Engineer: A methionine on a helix of the target sits amid the residues this binder touches. The target is an SCP2 domain-containing protein from an unclassified Marinomonas, and we start from a 94-residue helical minibinder.

Target: MSNSKQVFDSMVERFDAEEADDMEAVFQFELDDADDYHIAINEGACTLAEGEHDDATVTLSMDLETLKDIMSGELDGMAAFMQGKIKADGDIMLATKLNQIFPQ

Starting binder: SSSSREKKYLKRFENFAESIDINKKLLKLAFEEEDENLRIMVEEVSDTLDIVDEIVEEYGEESEDIRDIYEENEDELEDLKDLVREIEEELENQ

Co-folded model of the target and the binder:
Amino acid sequence: MSNSKQVFDSMVERFDAEEADDMEAVFQFELDDADDYHIAINEGACTLAEGEHDDATVTLSMDLETLKDIMSGELDGMAAFMQGKIKADGDIMLATKLNQIFPQ
Amino acid sequence: SSSSREKKYLKRFENFAESIDINKKLLKLAFEEEDENLRIMVEEVSDTLDIVDEIVEEYGEESEDIRDIYEENEDELEDLKDLVREIEEELENQ
Repeated sequence: MSNSKQVFDSMVERFDAEEADDMEAVFQFELDDADDYHIAINEGACTLAEGEHDDATVTLSMDLETLKDIMSGELDGMAAFMQGKIKADGDIMLATKLNQIFPQ
Repeated sequence: SSSSREKKYLKRFENFAESIDINKKLLKLAFEEEDENLRIMVEEVSDTLDIVDEIVEEYGEESEDIRDIYEENEDELEDLKDLVREIEEELENQ
């Protein structure tokens, strides 16, 4: 079972529907060293799927270590962006909200 | 150790260089609004600027890619350093 799958399953389990209740977005995660996933958010619900989404709002590129550090709370998403550990394409400001939408 | 580490630093440098303008805007906004996270943001950007200097010093003679990114962004990196320095001075006076 993919190590990234476990991280994404945990993210979805912790999804903050109230923080995201007005959000309509598709987060495409491109990992340097693991399988890619995307999370679609609509009306306070989210859906995880493996692979590439046709209509991503933002594409977030990082290595798996960075993703794990963010989701464990050891690294803030805004800090990761400021450090150059995340490349964001599209609606870049969504990258700074990762820890709010997917809290530890 | 050397090839994999260099590749990671190159990617991190590229990402940071593409984000200089956004980071400047975020720092300026945080400074103007007296955002409580300003100290942490300034520290993160300052530390990354130090890492960029180390990358250029260590790999700049051997890596055309690192030299090219640095030369393309040298003025913007210096502007960001100046902004960081200005904010750090203001925080010391508080």

How do they meet?

Analyst: Every structure and outcome here is a computational prediction, with no assay behind it. That methionine is the target's Met82, contacted by the binder's Phe16, Asn23 and Leu26 on helix 1, and Met41 and Val45 on helix 2. Nearby, the target offers hydrophobic Met78, Phe81 and Met93, and positively charged Lys85 and Lys87. Each variant is compared with the template, the best design so far.

Engineer: What do R12S, S19Y and L26I do together on helix 1?

Analyst: They are expected to reduce affinity sharply. The binder's Arg12 loses its hydrogen bond to the target's Gln83 backbone from the model, and the contacts of Ser19 with Phe81 and Leu26 with Met82 and Met93 become uncertain too, since no reliable pose emerges. No single substitution can be blamed.

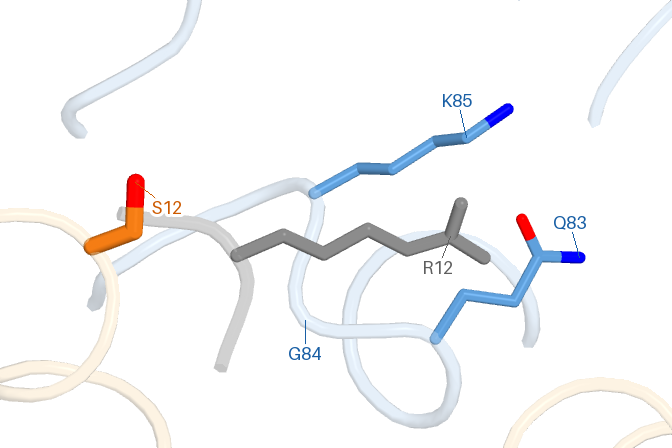
R12S overlaid on the earlier pose near Gln83, Gly84 and Lys85, with the old side chain gray, the new one orange and target residues blue. In every panel, a dashed line is a polar contact in that particular model; the text counts only contacts that most of the models share.

Engineer: And N15Y, L26K and T48V?

Analyst: A large predicted loss, with no dependable placement. In the template, Asn15 hydrogen-bonds to the target's Gly84 backbone and Thr48 rests against its Gln83. Putting a charged lysine where Leu26 meets two methionines could be costly, but the three changes are not separated.

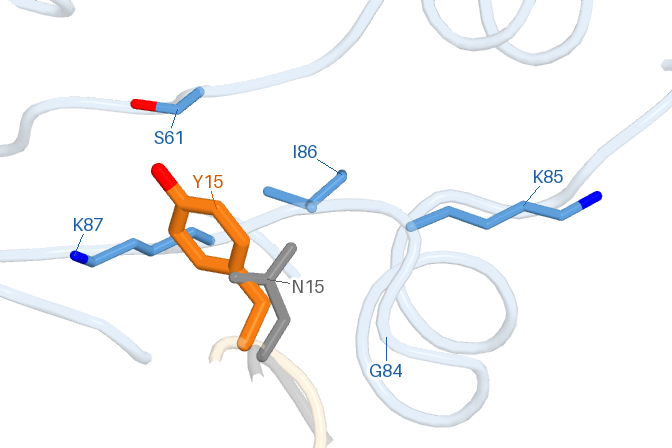
N15Y overlaid on the earlier pose near the target's Gly84, Lys85 and Lys87.

Engineer: How about N23V with E44H?

Analyst: The pair is expected to hurt badly, and the binder's position becomes uncertain. It replaces Asn23, beside the target's Met82, and Glu44, which touches Ala79 and hydrogen-bonds to Gln83. Either could be responsible.

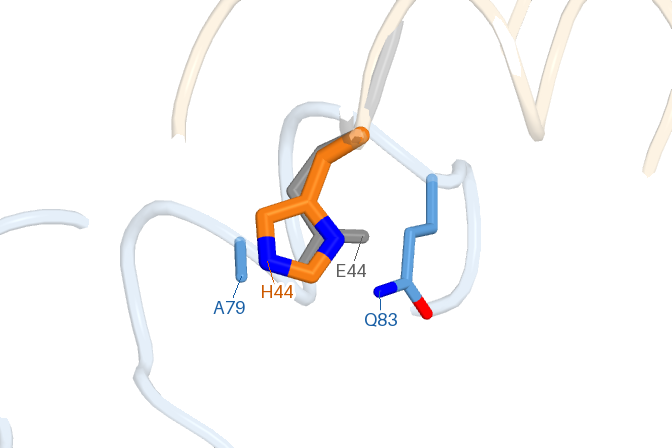
E44H overlaid on the earlier pose near the target's Ala79 and Gln83.

Engineer: What about M41L alone, on helix 2?

Analyst: It is far inferior by the score and yields no convincing pose. The binder's Met41 lies against the target's Met78 and Met82. Leucine is also hydrophobic, but shorter and branched, so this spot probably needs methionine's reach and flexibility.

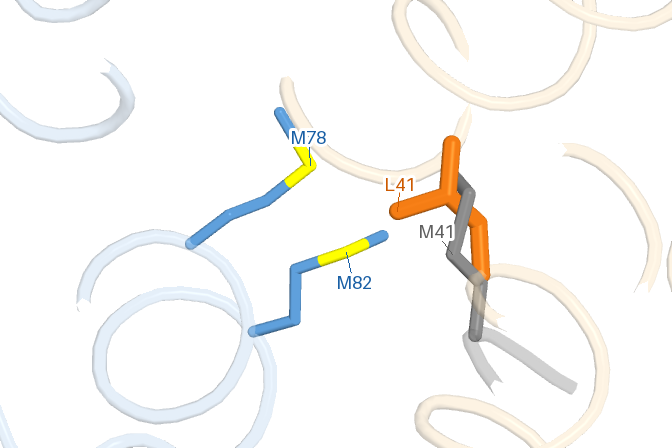
M41L with the target's Met78 and Met82.

Engineer: What happens with S3E and R12N?

Analyst: A predicted gain, making this the template. Position 3 has no stable target contact either way. Asn12 only grazes the target's Gln83 and Lys85, but removing arginine may relieve repulsion from that lysine, although neither substitution is tested alone. The pose shifts: Phe16 gains a backbone-to-backbone hydrogen bond with Gln83, and Glu18 reaches Lys87. Lys8 loses its salt bridge to the target's Glu65, and Asn15 its bond to Gly84.

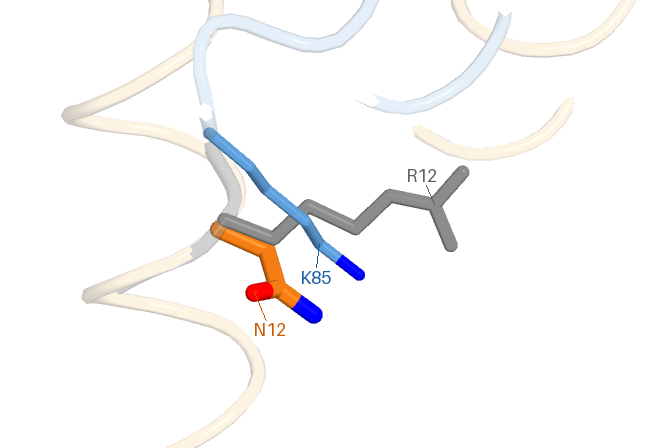
R12N near the target's Lys85, with the old binder overlaid on the new pose.

Engineer: Does K25R make a difference?

Analyst: Predicted affinity is essentially unchanged, so Lys25 stays. It leans on the target's Ile92, which arginine only brushes, suggesting that this contact contributes little.

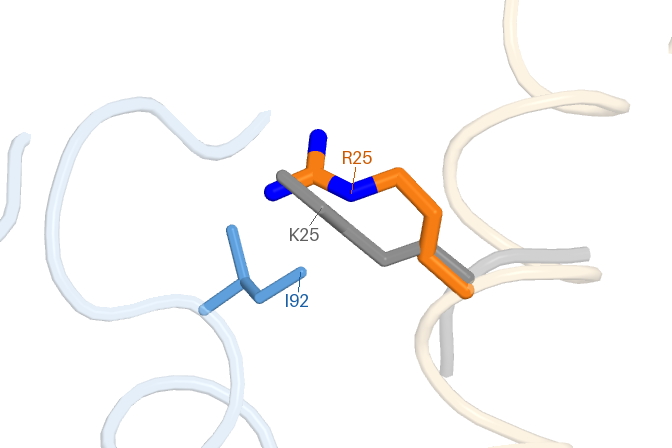
K25R beside the target's Ile92.

Engineer: What does N15D do?

Analyst: It is expected to enhance affinity and joins the template. The binder's residue keeps touching the target's Gly84, while its hydrogen bond to Lys87 becomes a salt bridge. Aspartate adds negative charge with little change of shape, which plausibly suits this lysine-bearing edge.

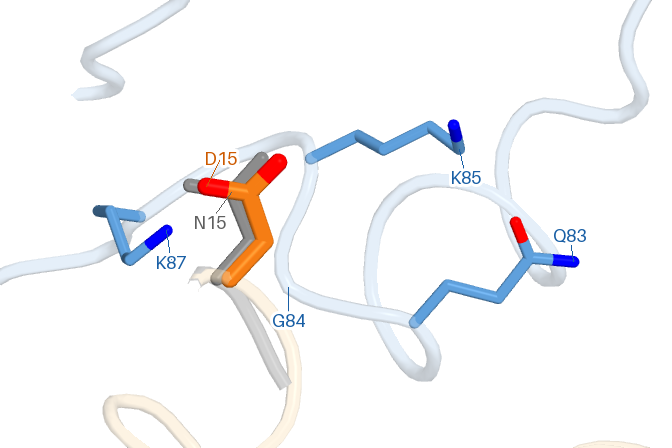
N15D with the target's Gln83, Gly84, Lys85 and Lys87.

Engineer: And I22T, further along helix 1?

Analyst: It is superior by the score and is carried forward. The smaller, more polar threonine largely gives up isoleucine's contact with the target's Ile92, while elsewhere the binder's Asp35 gains a salt bridge to Lys97. Less bulk may let the binder settle differently, but the local contacts do not explain the gain.

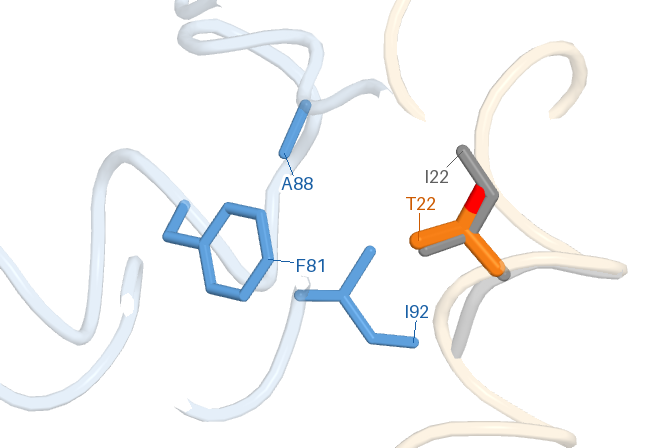
I22T with the target's Phe81, Ala88 and Ile92.

Engineer: How does L26F fare?

Analyst: It is expected to reduce affinity greatly. Phenylalanine touches the same target residues as leucine: Phe81, Met82, Ile92, Met93 and Thr96. However, the binder's Asp35 loses Lys97, Glu36 loses its hydrogen bond to Gln100, and Ile40 leaves Met78. The ring may be too bulky for this hydrophobic patch, displacing nearby parts of the binder.

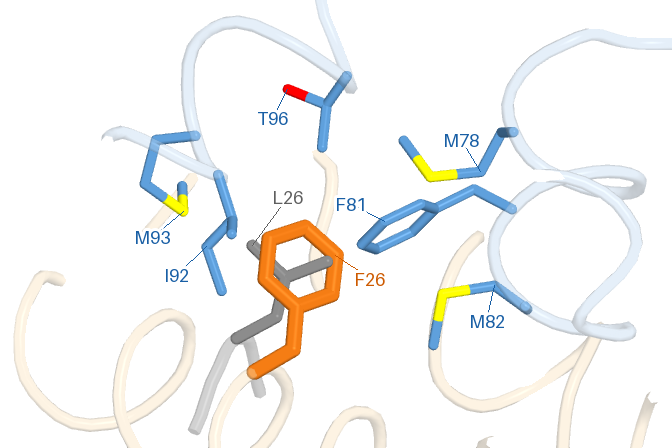
L26F among the target's Met78, Phe81, Met82, Ile92, Met93 and Thr96.

Engineer: What about F16K, S19A and L26I together?

Analyst: They are about level by the score, so the template stands. Lys16 touches the target's Gln83 without the backbone bond, Ala19 makes only glancing contact, as serine does, and Ile26 keeps the hydrophobic patch except Met82. Thr22 gains Phe81, but Lys11 approaches the like-charged Lys87, and polar links to the target's Lys85, Lys97 and Gln100 disappear. Opposing effects may cancel.

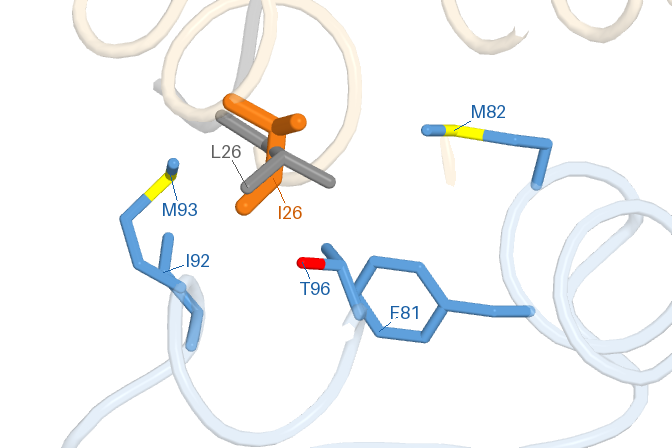
L26I among the target's Phe81, Met82, Ile92, Met93 and Thr96.

Engineer: And F16Y by itself?

Analyst: That is expected to hurt. Tyrosine still lies against the target's Gln83, but the backbone hydrogen bond goes, perhaps because accommodating the hydroxyl shifts the helix. The Lys16 variant also lacks that bond with no net predicted loss, so the bond may not be the whole explanation.

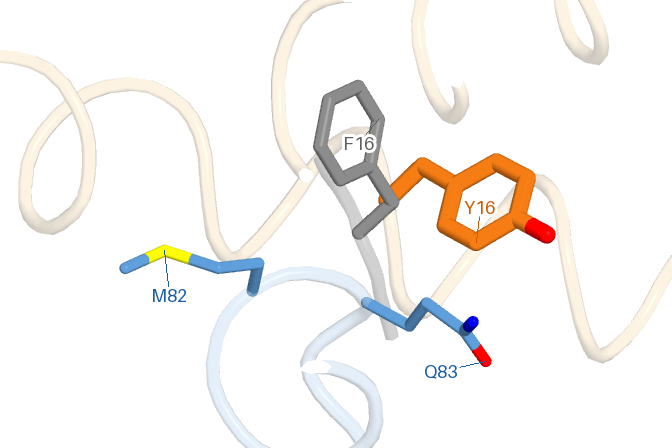
F16Y beside the target's Met82 and Gln83.

Engineer: What comes of F13L, L26V and I40R?

Analyst: The combination is expected to help and becomes the template. Position 13 has no consistent target contact before or after. Val26 retains the target's Phe81, Ile92 and Met93 while releasing Met82 and Thr96. On helix 2, Arg40 keeps isoleucine's contact with Met78 and adds a salt bridge to Asp76. Thr22 gains Phe81, whereas Asp35 loses Met93 and Lys97, and Glu36 loses Gln100. Arginine's long stem and charged tip seem well matched to their neighbors, but the credit belongs to the set.

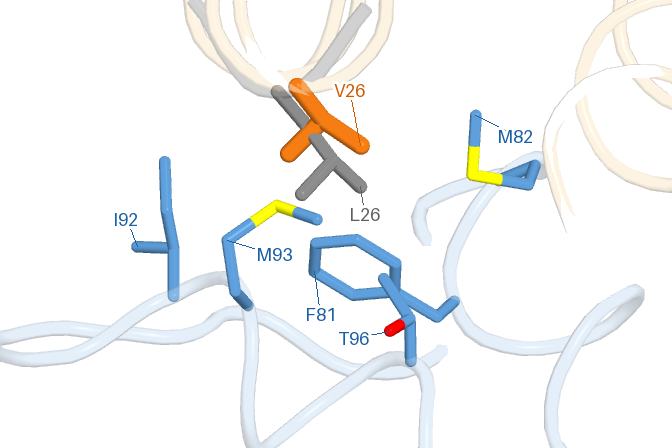
L26V among the target's Phe81, Met82, Ile92, Met93 and Thr96.

Engineer: What about E61D on helix 2?

Analyst: No appreciable change is predicted, and Glu61 remains. Neither acidic side chain engages the target steadily.

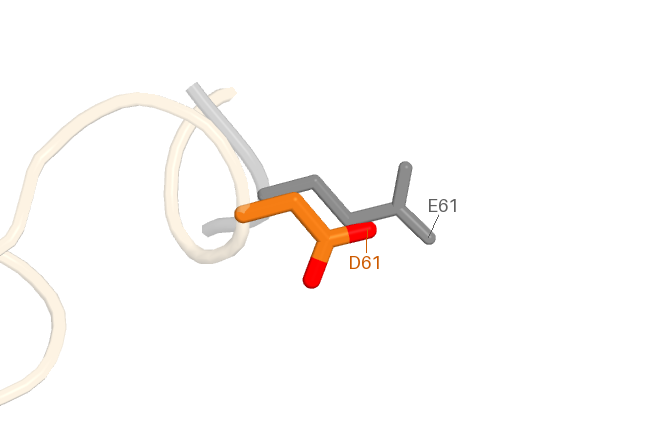
E61D, with no target residue close enough to draw.

Engineer: And E88K on helix 3?

Analyst: It is expected to be neutral and is not adopted. The charge reverses away from the interface, probably too far to matter.

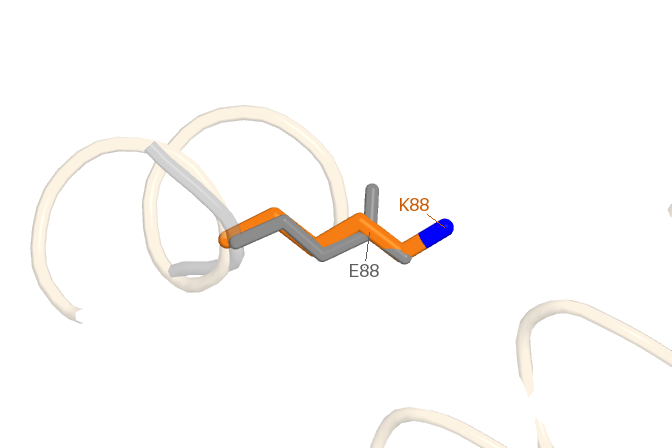
E88K, with no target residue near enough to show.

Engineer: What does N23E do on helix 1?

Analyst: It brings a large predicted loss, and no trustworthy pose remains. The binder's Asn23 nestles against the target's Met82 and hydrogen-bonds to its backbone. Glutamate is longer, charged and unable to donate a hydrogen bond as the amide can, so it probably cannot fill that role.

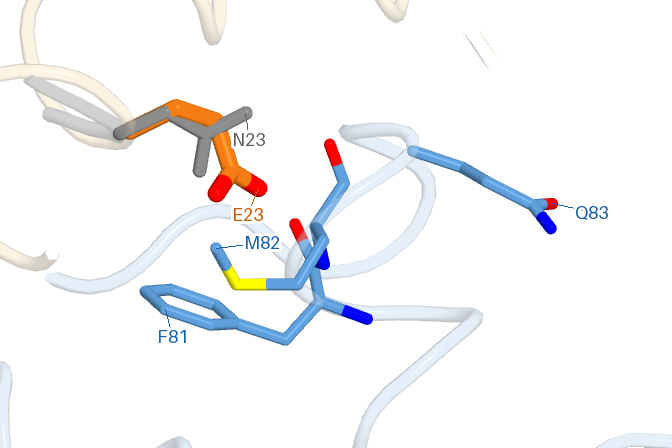
N23E overlaid on the earlier pose near the target's Phe81, Met82 and Gln83.

Engineer: How about E18D?

Analyst: It roughly ties by the score, so Glu18 stays. The shorter aspartate scarcely reaches the target's Lys87 and loses glutamate's salt bridge. That bridge seems dispensable, perhaps because Asp15 also supplies negative charge nearby.

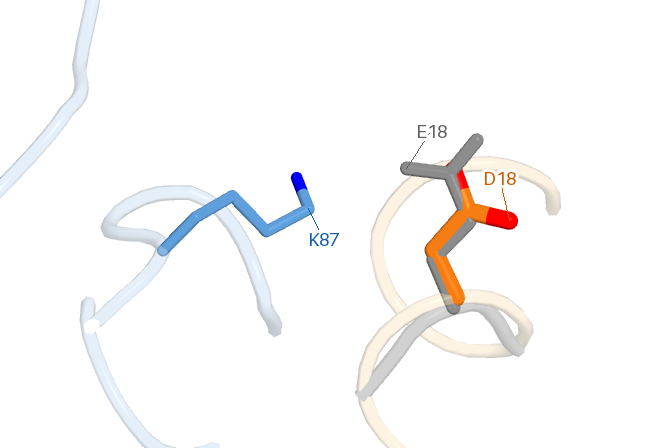
E18D beside the target's Lys87.

Engineer: Which design comes out best overall?

Analyst: The one carrying S3E, R12N, F13L, N15D, I22T, L26V and I40R. It is far superior to the start by the score, with a confidently modelled interface.

Final binder: SSESREKKYLKNLEDFAESIDTNKKVLKLAFEEEDENLRRMVEEVSDTLDIVDEIVEEYGEESEDIRDIYEENEDELEDLKDLVREIEEELENQ

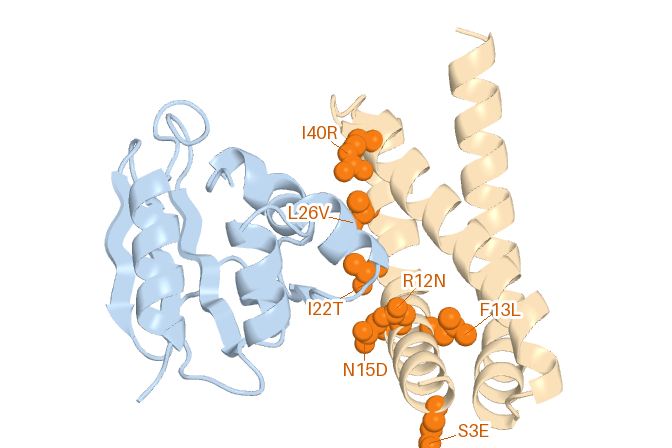
The final complex, with the target pale blue, the binder pale orange and side chains that differ from the start as orange spheres.

Engineer: So what does this target want from a binder?

Analyst: The predictions favor close, uncrowded packing around the target's Met82. The binder's Met41 supplies a flexible hydrophobic chain against Met78, Met82 and Thr96, supported by Glu44 and Val45. Asn23 offers a small amide to the Met82 backbone, and Phe16 lies against Gln83. Over the target's Phe81 and Ile92, modest side chains are favored: threonine at binder position 22 and an aliphatic residue such as valine at 26.

At the edges, the best design places neutral Asn12 by the target's Lys85, acidic Asp15 and Glu18 near Lys87, and Arg40 against Asp76. Only Glu18 bridges to Lys87 in the final model, so regional charge may matter more than a particular pairing. The predictions argue against tyrosine at 16, and strongly against glutamate at 23, phenylalanine at 26 and leucine at 41.